Interviewer: An arginine stands out beside a patch of leucines and phenylalanines on this target, an anti-sigma factor antagonist from Desulfobacterales.

The target sequence is: MELSKKDVDGTVVVSVRGKLDTVAASEFEKYIVEQVDKSENSLIVNMSELIYIASAGLRAVLAATKKLREKQKDILLVGLQKTVKDVFKIAGFLSFCKVFDTEESALEQI

The starting design, a 70-residue minibinder, is: NSKPEKAVKIFIKIYEKLGFKFFDDELLVDLLEFFFPGADEKDKRKIVKIAKKDAEKFKKKLKKLVKKLQ

Backbone model:
């Protein structure tokens, strides 16, 4: 799993690549929660190169969502591949996560 | 801003489509906390314990949880 981040006009965009398995989820959670703690804005997570997500990865997304909601902000997911999107959908995450095809379209909602 | 009844429908659909085999107990607890804030901790843990074993008990206890949140 590879993580990177960038700042786009005060909004942090985190990119995650490869497999977000149980071992990787701890690092991912720390990474995104740190960005949420430092920022007053919504968080964009680009998942366009993510091919697998385990239950622990979903917990990381939920932990970040809970912290963002305390600030009345959202988590925005970008580029979900079919298999990963199906996991989010089946797990009920699409009822509270906003999903976009591109970073540009996600940024327009901020 | 979601109604508890709407959250019950979401959880029932998840169960019917996938079962909770994919979800570890910690994810289920976290989801119950997220969708049913203020629900009794003991009730949520009971729901998690039966989620993978007994679909009818799970649905029944989930509906009871919603009634207590009146």
């Amino acid at each position: 799993m590879e993580l990177s981040k960038k700042d786009v006009d005060g909004t942090v965009v985190v990119s995650v690549r490869g497999k977000l398995d149980t071992v990787a989820a701890s690092e991912f959670e720390k990474y995104i929660v740190e960005q949420v703690d430092k920022s007053e804005n919504s968080l964009i997570v680009n998942m366009s190169e993510l091919i697998y997500i385990a239950s622990a990865g979903l917990r990381a997304v939920l932990a970040a969502t809970k912290k963002l909601r305390e600030k009345q902000k959202d988590i925005l997911l970008v580029g979900l591949q079919k298999t990963v999107k199906d996991v989010f959908k089946i797990a009920g995450f699409l009822s509270f996560c906003k999903v976009f095809d591109t970073e540009e379209s996600a940024l327009e909602q901020i | 801003n979601s109604k508890p009844e709407k959250a019950v429908k979401i959880f029932i659909k998840i169960y019917e489509k996938l079962g909770f085999k994919f979800f570890d107990d910690e994810l289920l607890v976290d989801l119950l906390e997220f969708f049913f804030p203020g629900a009794d901790e003991k009730d949520k843990r009971k729901i998690v314990k039966i989620a993978k074993k007994d679909a009818e008990k799970f649905k029944k206890k989930l509906k009871k949880l919603v009634k207590k949140l009146q």

How do they meet?

Designer: All structures here are computed, and each effect comes from a model's assessment of the interface, not from measurement. The arginine, target R59, forms a salt bridge with binder D30 and touches binder E26. From the binder's second helix, L27, L31, F34 and F35 cover a patch including target L58, L62, F93 and F96. Binder L18, F22 and F23 rest on target I90, V87 and A91, respectively.

Interviewer: What does the first round, F22→D/E33→D/D40→E, do?

Designer: Predicted binding is about the same. Binder D33 gains a salt bridge to target K66, while loop position 22 loses target V87 and position 40 makes no steady contact. Gain and loss may cancel. The starting design stays.

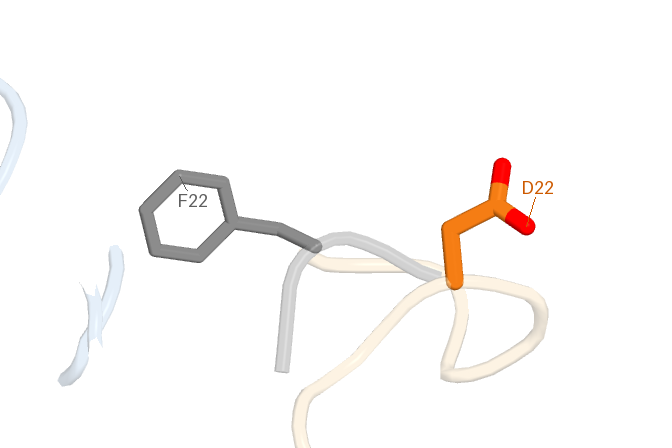
F22→D, with no target residue near enough to draw; close-ups show old side chains in gray, new ones in orange and target residues in blue. Each close-up shows one of several predicted models, with close polar atoms joined by dashes; the text follows the consensus of the predictions, so the two can differ.

Interviewer: And F23→W/L31→F?

Designer: The modelled interface rates much the same, so neither is kept. Both enlarge side chains that touch the target, at A91 and at L62 and F93 respectively, but the pose is too uncertain to show how they fit.

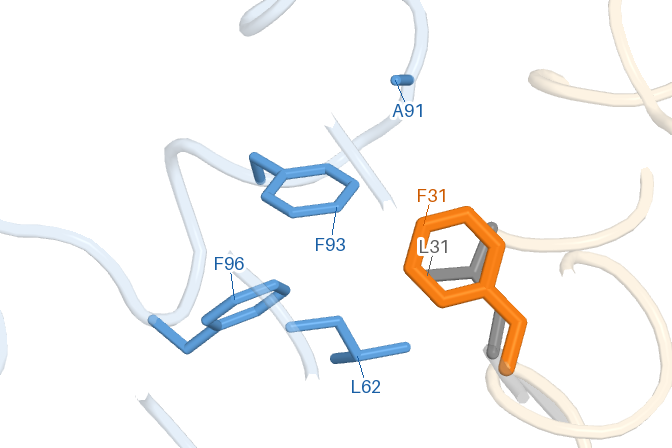
L31→F beside target L62, A91, F93 and F96.

Interviewer: How about I14→V/F23→L/A55→P/K61→L?

Designer: Predicted binding hardly moves, and nothing is retained. In the first helix, V14 settles against target I90 and A91, and binder D24 gains a hydrogen bond to target S55, but L23 only grazes A91. The fourth-helix mutations make no steady contact.

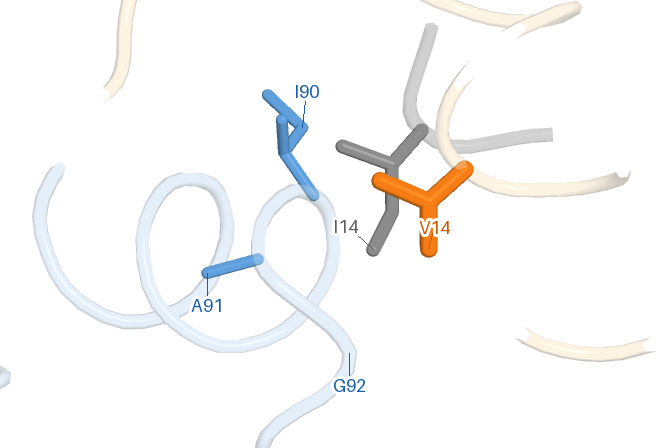
I14→V with target I90, A91 and G92.

Interviewer: What does D24→E do alone?

Designer: It leaves predicted binding level and is set aside. This loop residue goes from brushing target S55 and R59 to making a backbone hydrogen bond with S55 and touching A56. Meanwhile binder L27 loses target F93, possibly offsetting that.

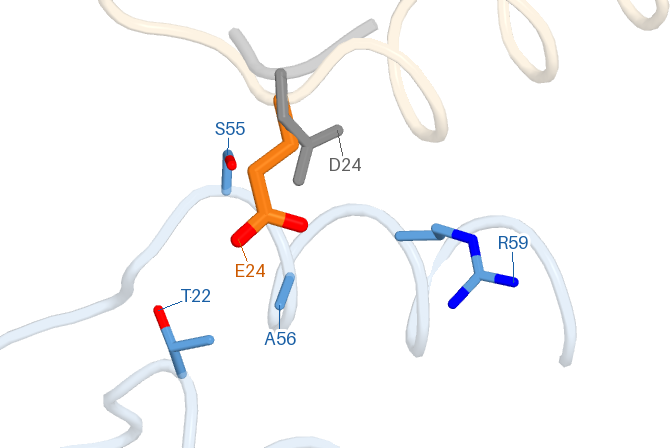
D24→E near target T22, S55, A56 and R59.

Interviewer: And I14→V/F23→P/D24→A?

Designer: The modelled interface is no better or worse, so the starting design stands. V14 meets target A91, P23 trades A91 for a backbone hydrogen bond to target S55, and A24 just skims S55. This loop seems to tolerate several arrangements.

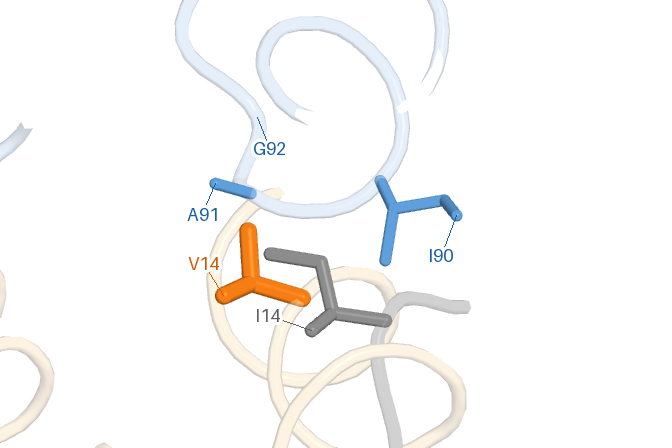
I14→V against target I90, A91 and G92.

Interviewer: What happens with L31→K?

Designer: The design is predicted to bind worse, and the lysine is rejected. Leucine lies against target L62 and F93. No reliable pose emerges, but burying a charge among those nonpolar side chains is probably costly.

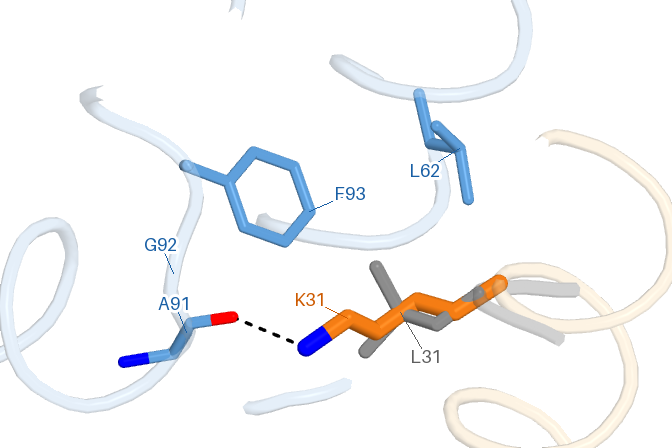
L31→K near target L62, A91, G92 and F93.

Interviewer: And L18→Y/F23→L?

Designer: The modelled interface improves, making this the best design so far. Binder Y18 keeps target I90 and adds K89, whose long side chain can lie along an aromatic ring. L23 still rests on target A91. The added reach may explain the gain, though the mutations are not separated.

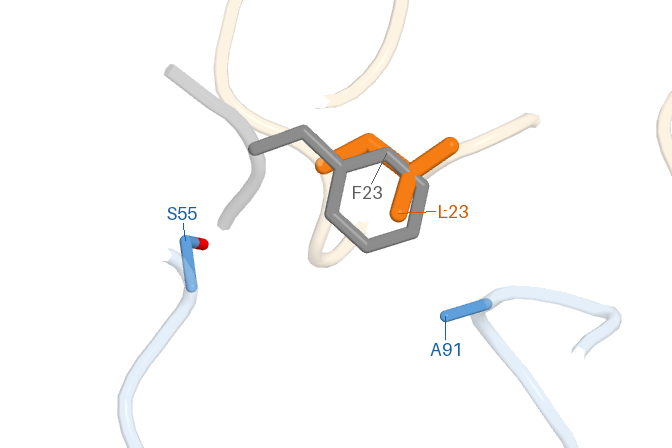
F23→L with target S55 and A91.

Interviewer: On that design, what about F22→L/D30→E?

Designer: It is predicted to bind more weakly, and both are dropped. Position 22, lacking steady contact in the best design so far, now touches target I90. But E30 loses the salt bridge and only brushes target R59, L62 and K66. The shorter aspartate may place the charge better.

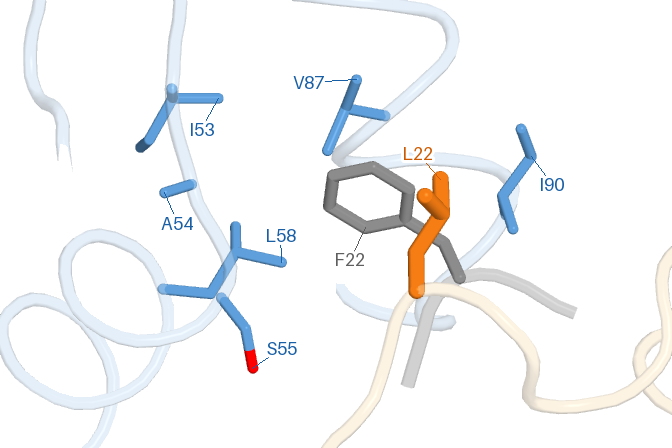
F22→L among target I53, A54, S55, L58, V87 and I90.

Interviewer: And F35→I?

Designer: The modelled interface deteriorates, so phenylalanine stays. Its ring lies against target F96, and isoleucine holds no steady contact, probably because the shorter, branched side chain cannot reach.

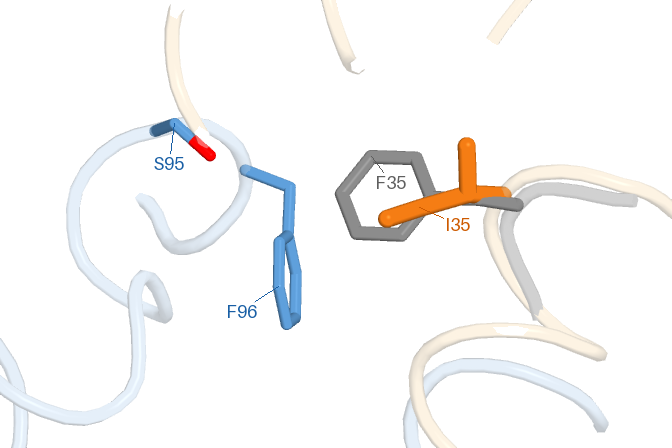
F35→I beside target S95 and F96.

Interviewer: What comes of Y18→L/F34→L/F35→Y?

Designer: Predicted binding is far worse, and all are discarded. They undo the tyrosine, remove the ring spanning target L62, T65, K66 and F96, and add a hydroxyl to the ring facing F96. Any could contribute, and there is no dependable pose to consult.

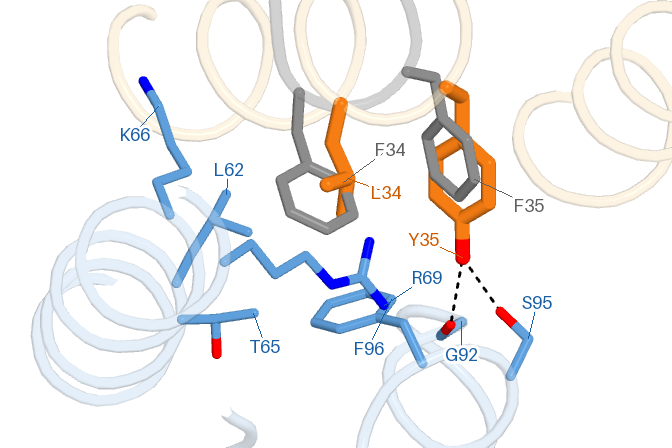
F34→L and F35→Y with target L62, T65, K66, R69 and F96.

Interviewer: And L27→F/E33→S/F34→I?

Designer: The modelled interface deteriorates sharply, so none carries forward. Binder L27 normally sits against target L58, R59 and F93, while E33 only grazes K66. Crowding at 27 and lost coverage at 34 are both plausible, but the new pose is unresolved.

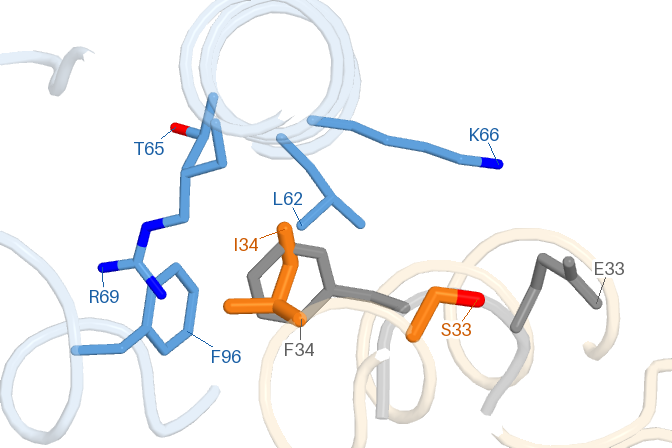
F34→I and E33→S near target L62, T65, K66, R69 and F96.

Interviewer: How does E26→I/E33→T/F35→M fare?

Designer: It is predicted to bind worse and is not kept. It removes acids near target R59 and K66, along with the ring against F96. With the binder's placement uncertain, I cannot divide the loss between charge and packing.

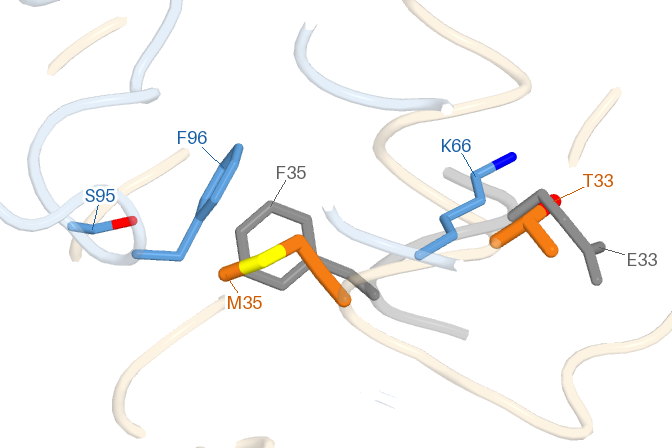
F35→M and E33→T beside target K66, S95 and F96.

Interviewer: And L31→W?

Designer: This is predicted to bind far more weakly, so leucine remains, nestled among target L62, F93 and F96. The model finds no convincing pose. Phenylalanine appears tolerated in the second round, alongside F23→W, so tryptophan may exceed the available room.

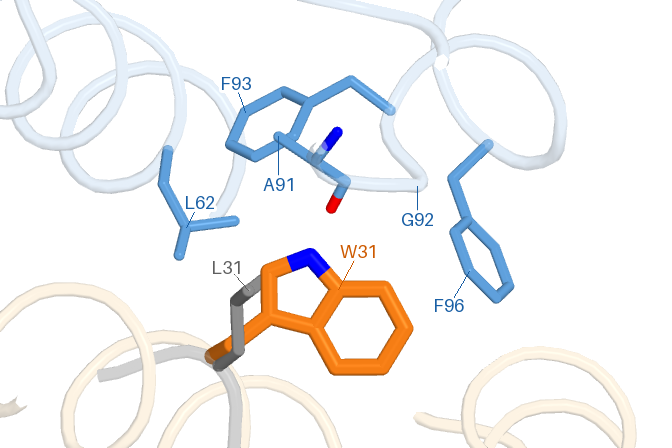
L31→W among target L62, A91, G92, F93 and F96.

Interviewer: What about I14→L/Y18→F/L23→I/F34→I?

Designer: The modelled interface deteriorates greatly, and the set is dropped. The first three alter residues touching target G92, K89, I90 and A91, and no trustworthy pose results. Every round replacing binder F34 shows a large loss, suggesting its broad ring matters, though it never changes alone.

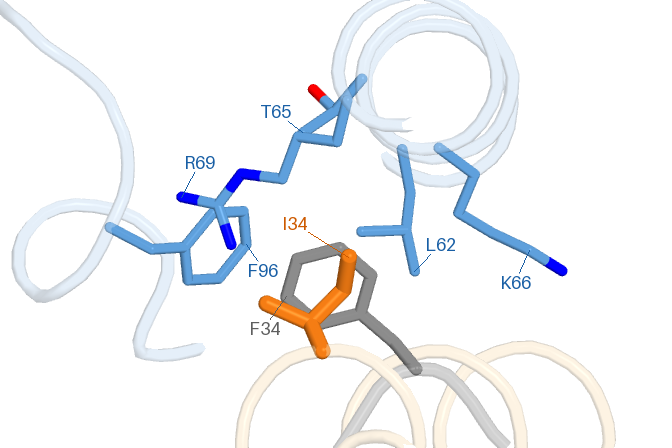
F34→I facing target L62, T65, K66, R69 and F96.

Interviewer: And F22→H/E33→D/D40→E?

Designer: The design is predicted to bind more tightly and becomes the best design so far. H22 touches target I90 and hydrogen-bonds to its backbone, D33 turns a glancing contact with target K66 into a salt bridge, and E40 has no steady partner. The first round shares the last two mutations without a gain, which hints at histidine, but the parent design differs too.

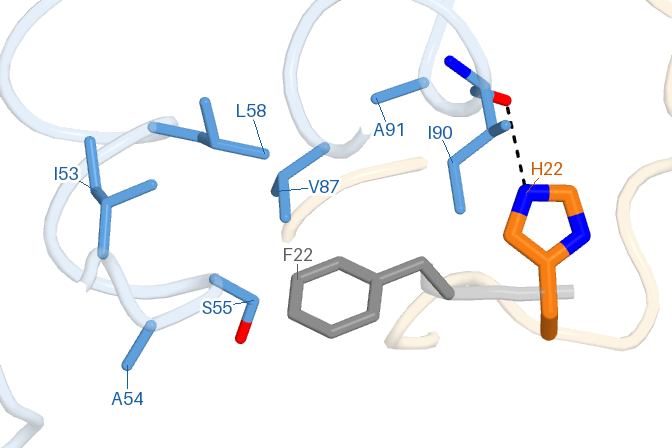
F22→H near target S55, L58, V87, I90 and A91.

Interviewer: From there, what does A7→G/I14→V/F20→Y/K46→E do?

Designer: The modelled interface improves, and all four carry forward. Positions 7, 20 and 46 make no steady target contact. V14 loosens its hold on target G92, merely brushing it and I90, while binder I10 gains target S95. The first helix may settle differently, but no single mutation can take the credit.

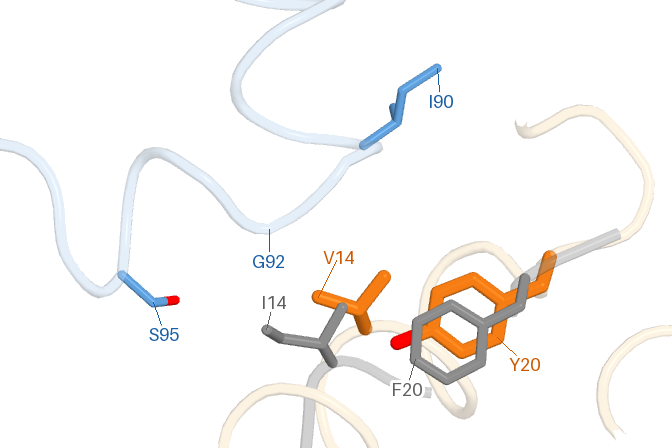
I14→V and F20→Y with target I90, G92 and S95.

Interviewer: And K44→L?

Designer: It is predicted to bind better, giving a new best design so far. This third-helix position has no steady target contact before or after, so contacts do not explain the gain.

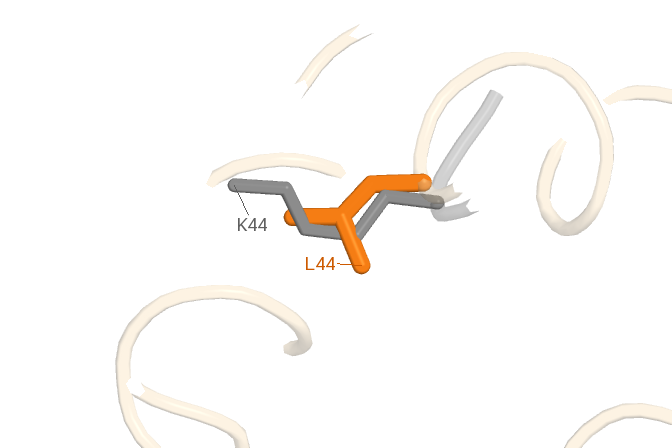
K44→L, with no target residue close enough to draw.

Interviewer: What happens with L27→N?

Designer: Predicted binding becomes much weaker, and leucine stays. The pose is uncertain, but a small polar amide is probably a poor match for target L58, F93 and the hydrocarbon stem of R59, which leucine covers.

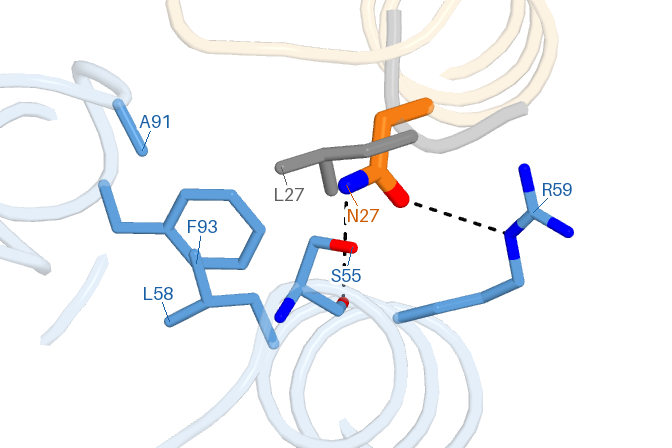
L27→N near target S55, L58, R59, A91 and F93.

Interviewer: And F11→M/K61→L?

Designer: The design is predicted to bind worse, so neither is kept. Neither position touches the target steadily, before or after, and binder V14 actually regains target G92. The contacts leave this loss unexplained.

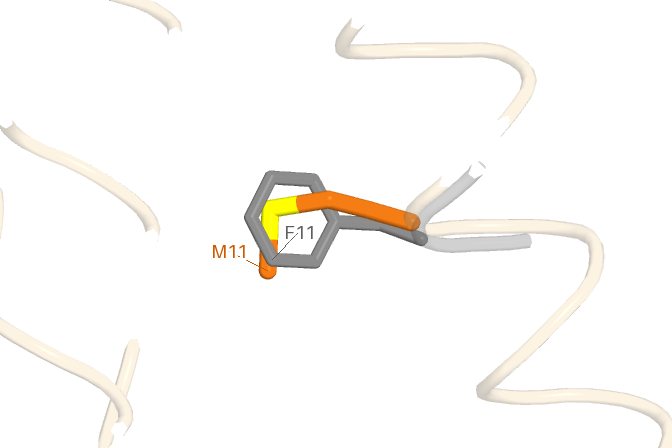
F11→M, with no target residue within drawing range.

Interviewer: Which design comes out best overall?

Designer: The one completed by K44→L, which also carries L18→Y/F23→L, F22→H/E33→D/D40→E and A7→G/I14→V/F20→Y/K46→E. It is predicted to bind far better than the start, with a confidently modelled interface.

Its sequence is: NSKPEKGVKIFIKVYEKYGYKHLDDELLVDLLDFFFPGAEEKDLREIVKIAKKDAEKFKKKLKKLVKKLQ

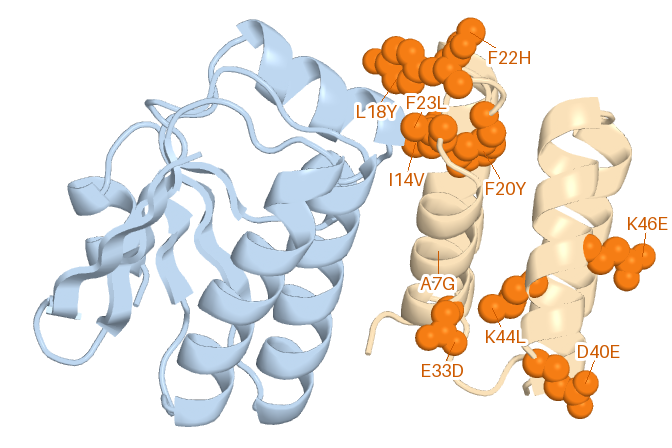
The final complex, with the target pale blue, the binder pale orange and side chains that differ from the start as orange spheres.

Interviewer: What does this target want from a binder?

Designer: The predictions favor a helix with a closely fitted nonpolar face: leucines at binder 27 and 31 against target L58, L62 and F93, and phenylalanines at 34 and 35 against F96 and its surroundings. Alongside, they favor aspartates at 30 and 33 paired with target R59 and K66, with E26 also against R59, though these acids are never tested singly.

At the edge, the best design sets Y18 on target K89 and I90, L23 on A91, D24 on S55 and I10 on S95. H22's hydrogen bond is not a steady feature of the final model, so it deserves less weight.

The predictions argue against asparagine at 27, lysine or tryptophan at 31 and isoleucine at 35, and less directly against shrinking F34 or lengthening D30. They leave more freedom in the loop at 23 and 24, and suggest that positions away from the target can matter too.